The target is a polymerase beta nucleotidyltransferase domain-containing protein from Candidatus Uhrbacteria.

Target sequence: MIQQQYCEQIQDYVRRRFSLKETKAFVYGSSLRKDRFYDIDIGLTGAVNPTALARLREDFEEGNFPYKVDVVDFTSVDPTFKERIMSDAVLWLE

Starting minibinder: MTKAELFERLERLAESGEGADERTRRKLERELERVAEAHAARPDPSPYEQVAIEEGYDYLSYLQPPYAPREEARDLRRAIRKYRRAA

Predicted structure:
Amino acid sequence: MIQQQYCEQIQDYVRRRFSLKETKAFVYGSSLRKDRFYDIDIGLTGAVNPTALARLREDFEEGNFPYKVDVVDFTSVDPTFKERIMSDAVLWLE
Amino acid sequence: MTKAELFERLERLAESGEGADERTRRKLERELERVAEAHAARPDPSPYEQVAIEEGYDYLSYLQPPYAPREEARDLRRAIRKYRRAA
């Protein structure tokens, strides 16, 4: 399961590109359930500017964050997919 | 070969954009498995090393002539760079 220090680091990356008053981020997927993982799925909700999203993805790729991060704009995904993901436990980065 | 030599060889191969024959691929997979076993046995395993190992497996799984997997090669090179920078 993802450790708190990495949750805090992810939140720092998100706030560089997004206003946390307008955009919320959550962790979902296997990093919440598995003992060993190498990728982390992040969902964004609220105001999700495409340019800021592209910059955020680039920051994760080029920064010192060890894990592979997949950032998904949940304002533009299929509603059935969104409901399936949100019906499981997710970890809101507050 | 050593862990450092393995990652260097994987990085050079990924950078070349070339495929590899099955004998070479199997050899590199065996070497990576030894590194993975040693890493798993550590009391405080590095997430940078873990990611580099996993990207290595992913890259090698698609490494078949005549093609070299471009996306996986990029991901592997990035993971190795982060591992070295963190060391």

All structures and outcomes here are computed predictions, and none has been checked by experiment.

Does swapping the binder's V to E at position 51 and K to R at position 82 sacrifice binding strength? Yes, the predicted loss is large, and the mutant has no reliable bound structure. In the starting design, V51 on helix 3 rests against the target's Y38 and Y67, while K82 on helix 4 hydrogen-bonds to the target backbone at F60, E61, G63 and F65. A charge may be unwelcome between the rings, or arginine may fit the backbone site poorly, but the effects cannot be separated. The starting design remains the baseline, the best design so far.

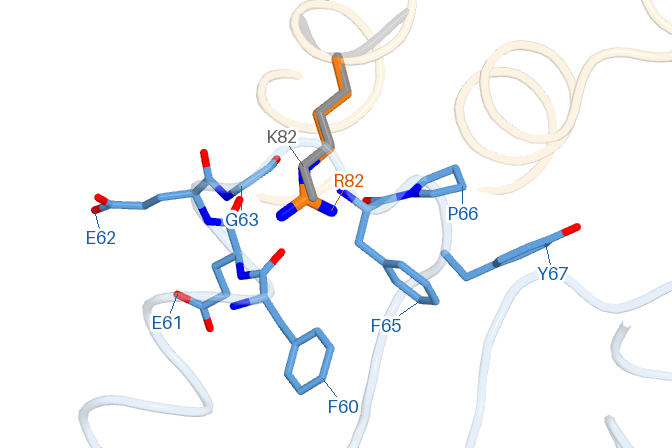
K to R at position 82, overlaid on the earlier pose near target F60, E61, G63 and F65, with the old side chain gray, the new one orange and target residues blue. These views use one predicted model apiece and draw its polar contacts as dashes; the discussion ignores those that don't recur across predictions.

Does binding get worse or better with E to V at position 55 and D to E at position 58? Better, the prediction says. On the binder's helix 3, E55 only grazed the target and D58 made no lasting contact, whereas V55 and E58 both lie against target Y38. Salt bridges also appear from binder E54 to target R36 and from binder E71 to target K68. Fuller coverage of the tyrosine ring plausibly helps, though neither swap can be credited alone. Both enter the baseline.

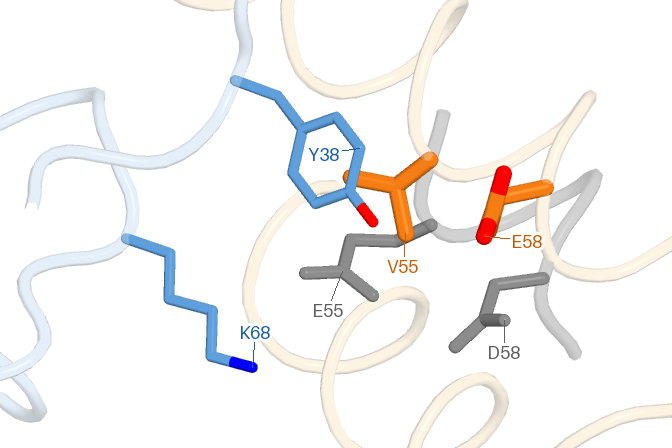
E to V at position 55 and D to E at position 58, with target Y38 and K68.

What does K to Q at position 82 do to binding? It is predicted to impair it. The baseline's lysine hydrogen-bonds to the backbone of target F60, G63 and F65, where a helix gives way to a loop. Glutamine keeps only the G63 bond and leans on target N64, while binder R78 takes up bonds to the F60, E61 and F65 backbone. The exposed carbonyl oxygens probably suit lysine's compact positive tip better than a neutral amide. K82 stays.

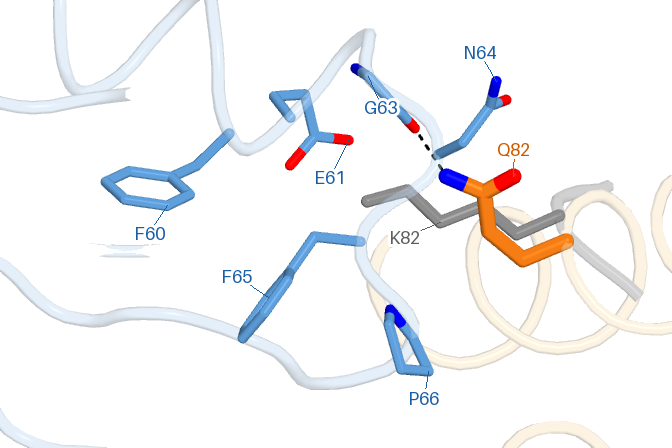
K to Q at position 82, with target F60, G63, N64 and F65.

Is the mutant with Y to L at position 48 a stronger or weaker binder than the baseline? Much weaker, as modelled. Y48, on the binder's helix 3, lies against target N64 and P66 and hydrogen-bonds to the N64 backbone. Leucine keeps only the P66 contact. It has neither a hydroxyl nor a flat ring to lay against proline, and either lack could explain the drop. Tyrosine is retained.

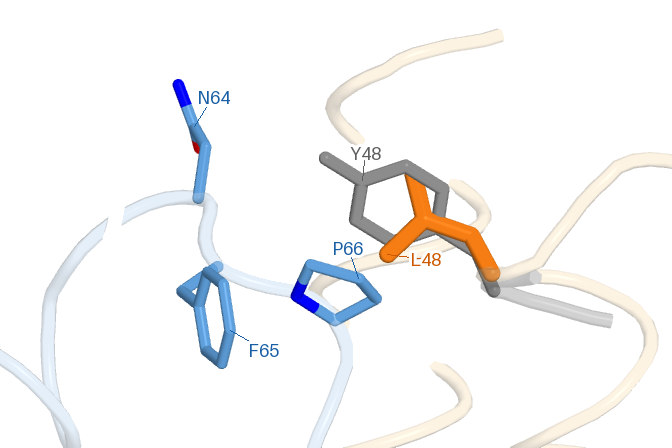
Y to L at position 48, with target N64 and P66.

Is the mutant with R to A at position 42 and V to E at position 51 predicted to improve on the baseline? No, it is a long step backward, with no convincing bound arrangement. R42 sits in a binder loop without a persistent target contact, whereas V51 touches target Y38 and Y67. Both mutants containing E51 fare badly, which suggests a cost for burying a carboxylate against these rings, although that swap is never made alone. Neither change is kept.

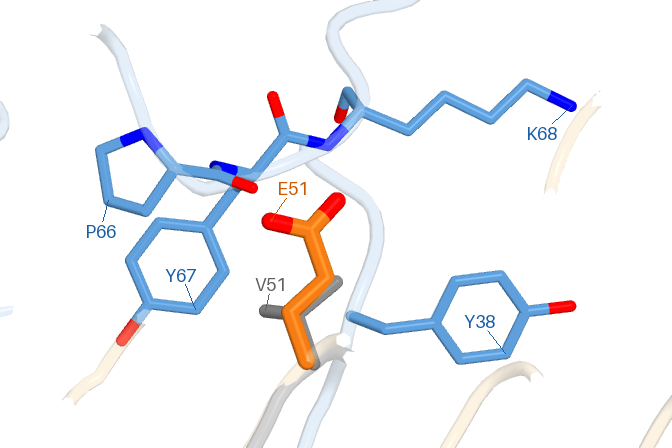
V to E at position 51, overlaid on the earlier pose beside target Y38 and Y67.

Does E to M at position 54 sacrifice binding strength? No, predicted strength improves. The glutamate on the binder's helix 3 formed a salt bridge with target R36 and touched Y38. Methionine gives up the bridge but lies across target R36, F37 and Y38. A flexible nonpolar chain covering this loop seems to be worth more than the charge pair. M54 joins the baseline.

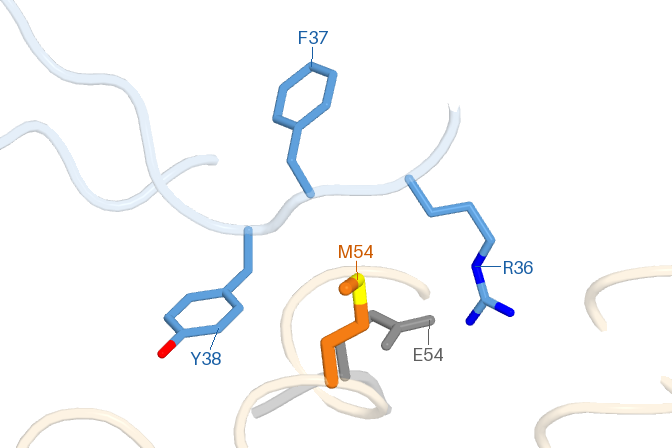
E to M at position 54, with target R36, F37 and Y38.

Does binding get worse or better with D to E at position 75? Worse, most likely, going by the model. D75 on the binder's helix 4 both touches target K68 and forms a salt bridge with it. Glutamate still touches K68 but loses the bridge. Since the charge is the same, the extra carbon presumably puts the carboxylate out of position. D75 stays.

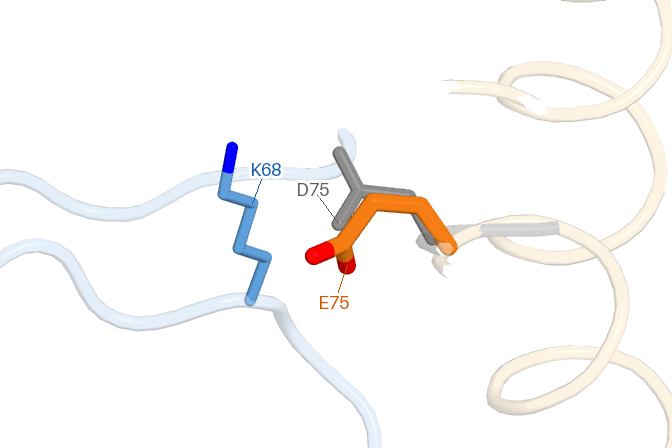
D to E at position 75, with target K68.

What does P to V at position 47 do to binding? It enhances computed binding. Both proline and valine, at the start of the binder's helix 3, nestle against target P66 and Y67, so the contacts do not explain the gain. The branched side chain may simply fit that nonpolar surface more snugly. V47 is carried forward.

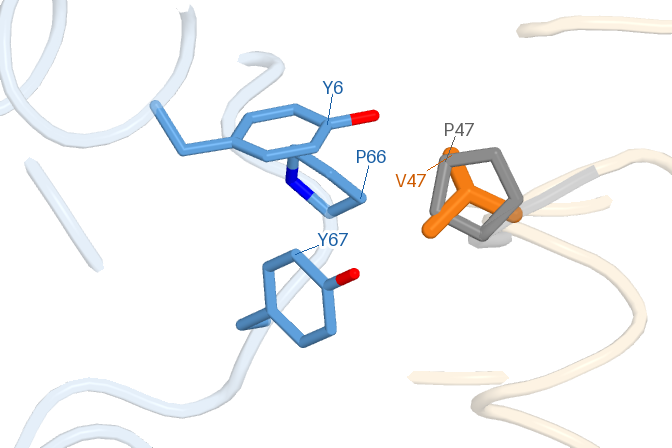
P to V at position 47, with target Y6, P66 and Y67.

Is the mutant with Y to M at position 48 stronger or weaker than the baseline? It is predicted to be far weaker. Methionine reaches target N64 and P66 but loses tyrosine's hydrogen bond to the N64 backbone. Binder Q50 also loses its bond to the target's F37 backbone, and binder V51 its contact with Y38. As with leucine, nonpolar bulk appears insufficient, and tyrosine may help seat the whole helix. The swap is dropped.

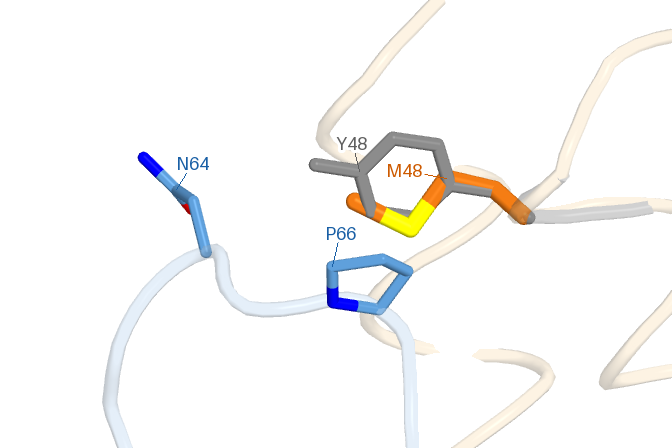
Y to M at position 48, with target N64 and P66.

Would Y to N at position 48 be a predicted improvement on the baseline? No, it is a step backward. Asparagine can form hydrogen bonds, but here it misses the target's N64 backbone and only brushes P66, probably because it is too short. Binder Q50 again loses its bond to target F37. The contacts do not reveal why this costs less than leucine or methionine. Y48 remains.

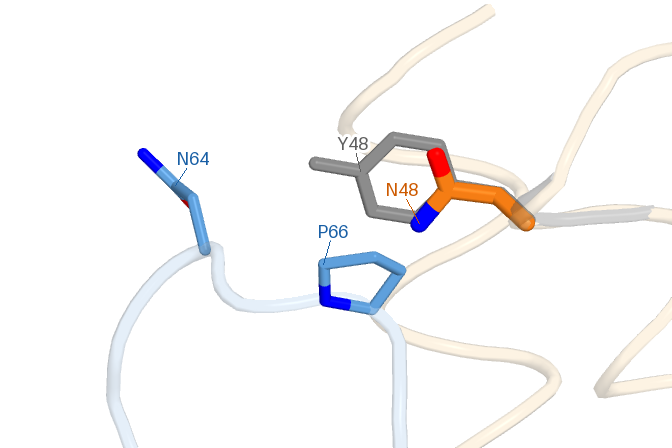
Y to N at position 48, with target N64 and P66.

Does combining R to Y at position 81 with R to T at position 85 sacrifice binding strength? Yes, heavily, in the prediction. On the binder's helix 4, R81 skimmed target E61 and E62, while R85 hydrogen-bonded to target N64 and the backbone of E62 and G63. Neither replacement holds a contact, and a new salt bridge from binder R74 to target E61 does not compensate. Removing positive charge beside an acidic patch may be the cost, but the blame cannot be assigned to either swap. Both arginines stay.

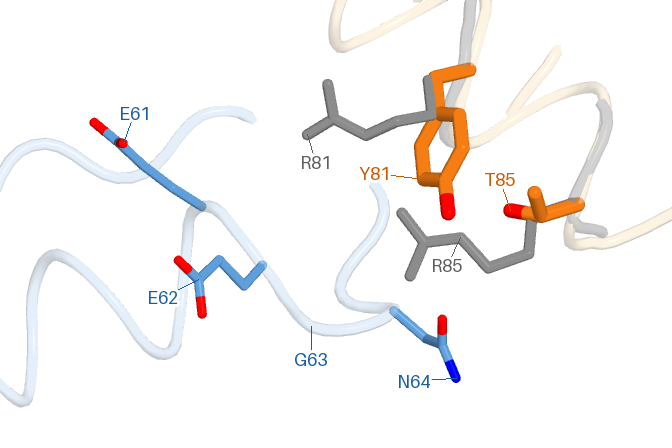
R to Y at position 81 and R to T at position 85, with target E61, E62, G63 and N64.

Does binding get worse or better with R to E at position 78? Much worse, by the model's estimate. R78 on the binder's helix 4 lies along target E61 and forms a salt bridge with it. Glutamate makes no stable contact, and binder K82 loses its bond to the target's G63 backbone. The reversed charge probably replaces attraction with repulsion and unsettles the neighboring site. The baseline keeps R78.

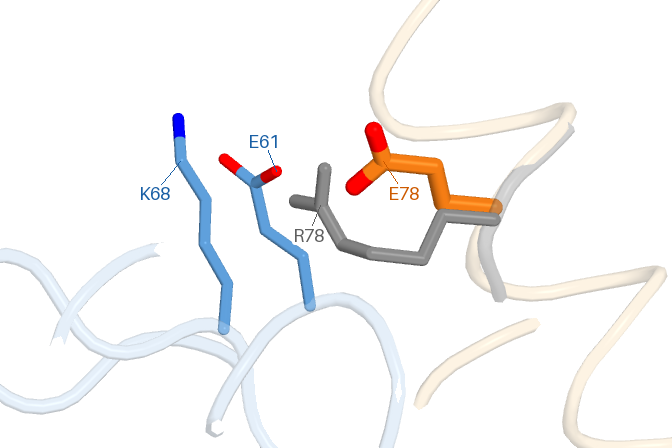
R to E at position 78, with target E61 and K68.

What does E to W at position 58 do to binding? It lowers the predicted strength. Binder E58 only grazes target Y38 in the current baseline, whereas tryptophan presses against it and adds a hydrogen bond. However, binder Q50 loses its bond to target F37, and binder V51 loses touch with Y38. The bulky ring may win its own contacts by shifting helix 3 away from better ones. E58 is retained.

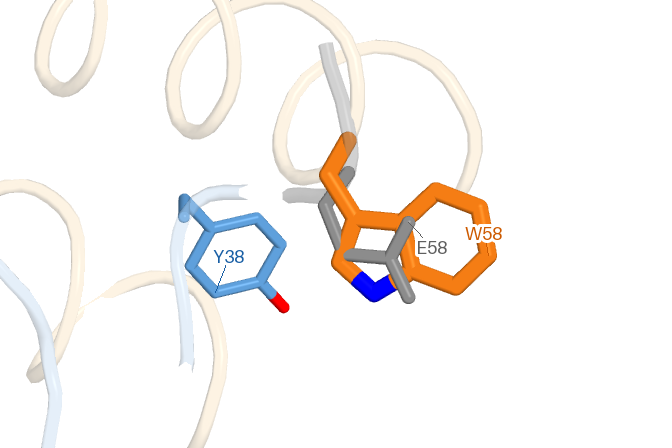
E to W at position 58, with target Y38.

Is the mutant with M to Q at position 54 and V to E at position 55 stronger or weaker than the baseline? Far weaker in the model, which finds no dependable bound structure. Binder M54 covered target R36, F37 and Y38, and V55 added to the contact with Y38. Making both polar probably spoils this nonpolar patch. Yet the starting design binds in the model with glutamate at both positions, so polarity alone cannot explain the size of the loss. Both swaps are discarded.

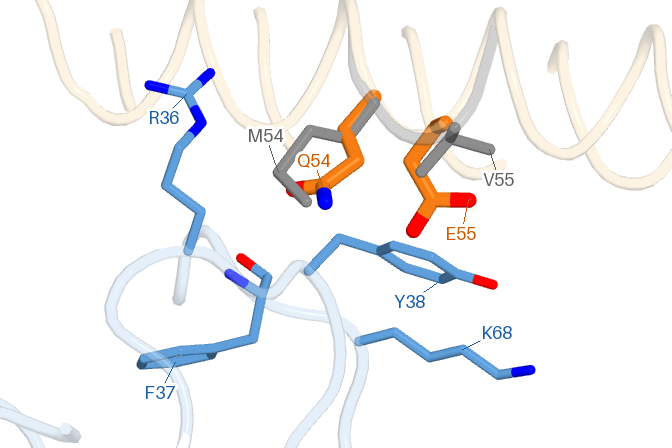
M to Q at position 54 and V to E at position 55, overlaid on the earlier pose near target R36, F37 and Y38.

Is M to A at position 54 expected to improve on the baseline? No, it is a setback. Alanine still touches target Y38 but no longer reaches R36 or F37. Binder Q50 loses its bond to F37, and binder V51 its contact with Y38. Methionine's length therefore seems to matter along with its nonpolar character, and M54 stays.

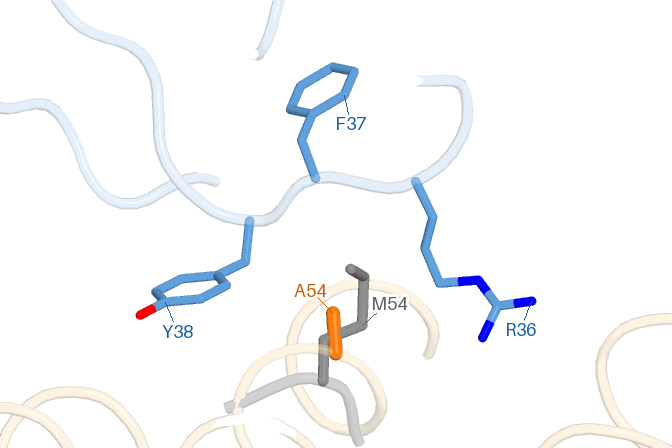
M to A at position 54, with target R36, F37 and Y38.

Does R to N at position 85 sacrifice binding strength? No, predicted strength is roughly preserved. Asparagine loses the binder arginine's hydrogen bonds to target E62, G63 and N64 and forms no lasting replacement. Near the end of the binder, those bonds may be too exposed to water to add much. This suggests that the earlier loss with Y81 and T85 involved more than losing these bonds. With no gain, the baseline keeps R85.

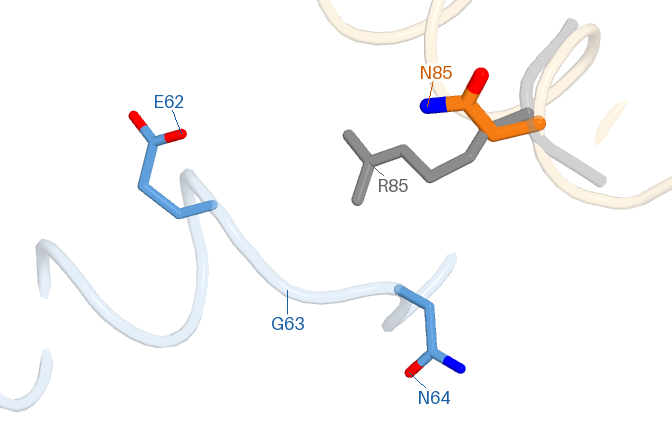
R to N at position 85, with target E62, G63 and N64.

Does binding get worse or better with D to L at position 75 and R to W at position 78? It is predicted to be much worse, and the mutant cannot be placed on the target with confidence. Binder D75 paired with target K68, and binder R78 with target E61. Nonpolar replacements can form neither salt bridge and may crowd those charges. That fits the single swaps at both positions, although the shares of this loss are unknown. Neither swap is adopted.

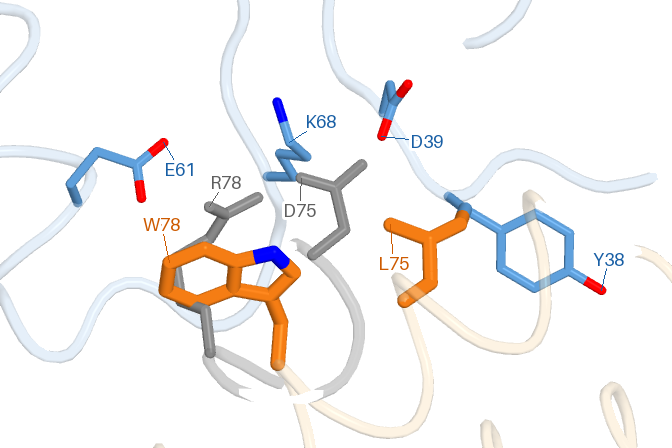
D to L at position 75 and R to W at position 78, overlaid on the earlier pose near target E61 and K68.

The best design overall carries P to V at position 47, E to M at position 54, E to V at position 55 and D to E at position 58. It is predicted to bind far better than the starting design, with a confidently modelled interface.

Final sequence: MTKAELFERLERLAESGEGADERTRRKLERELERVAEAHAARPDPSVYEQVAIMVGYEYLSYLQPPYAPREEARDLRRAIRKYRRAA

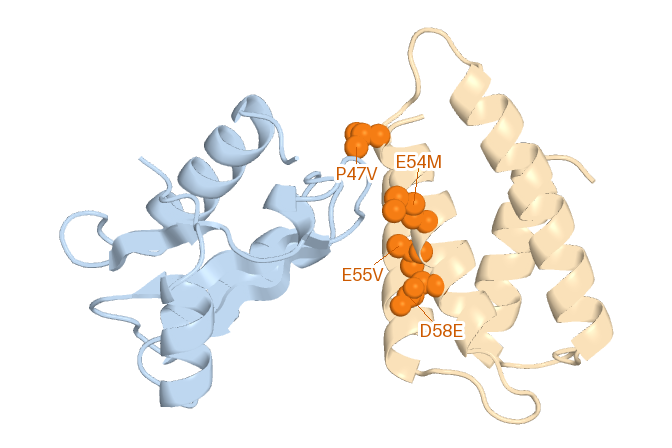
The whole final complex, with the target pale blue, the binder pale orange and the side chains that differ from the start as orange spheres.

For this target, the predictions favor a largely nonpolar face on the binder's helix 3. They favor valine at 47 against target P66 and Y67, and a long nonpolar methionine at 54 across target R36, F37 and Y38. Valines at 51 and 55 also cover Y38, though their support comes only from combined swaps. Position 48 does best with tyrosine, which offers both a ring for target P66 and a hydrogen bond to the N64 backbone. Binder Q50's bond to the target's F37 backbone is lost in several weaker mutants and seems worth preserving.

On helix 4, the predictions favor precisely placed charges: a short aspartate at 75, joined by E71, for target K68, arginine at 78 for target E61, and lysine at 82 for the target backbone at F60, G63 and F65. Position 85 tolerates asparagine despite losing its hydrogen bonds. The modelled results argue against charge at 51, replacing Y48, shortening M54, tryptophan's bulk at 58, and lengthening D75 or removing the positive charge at 78 or 82.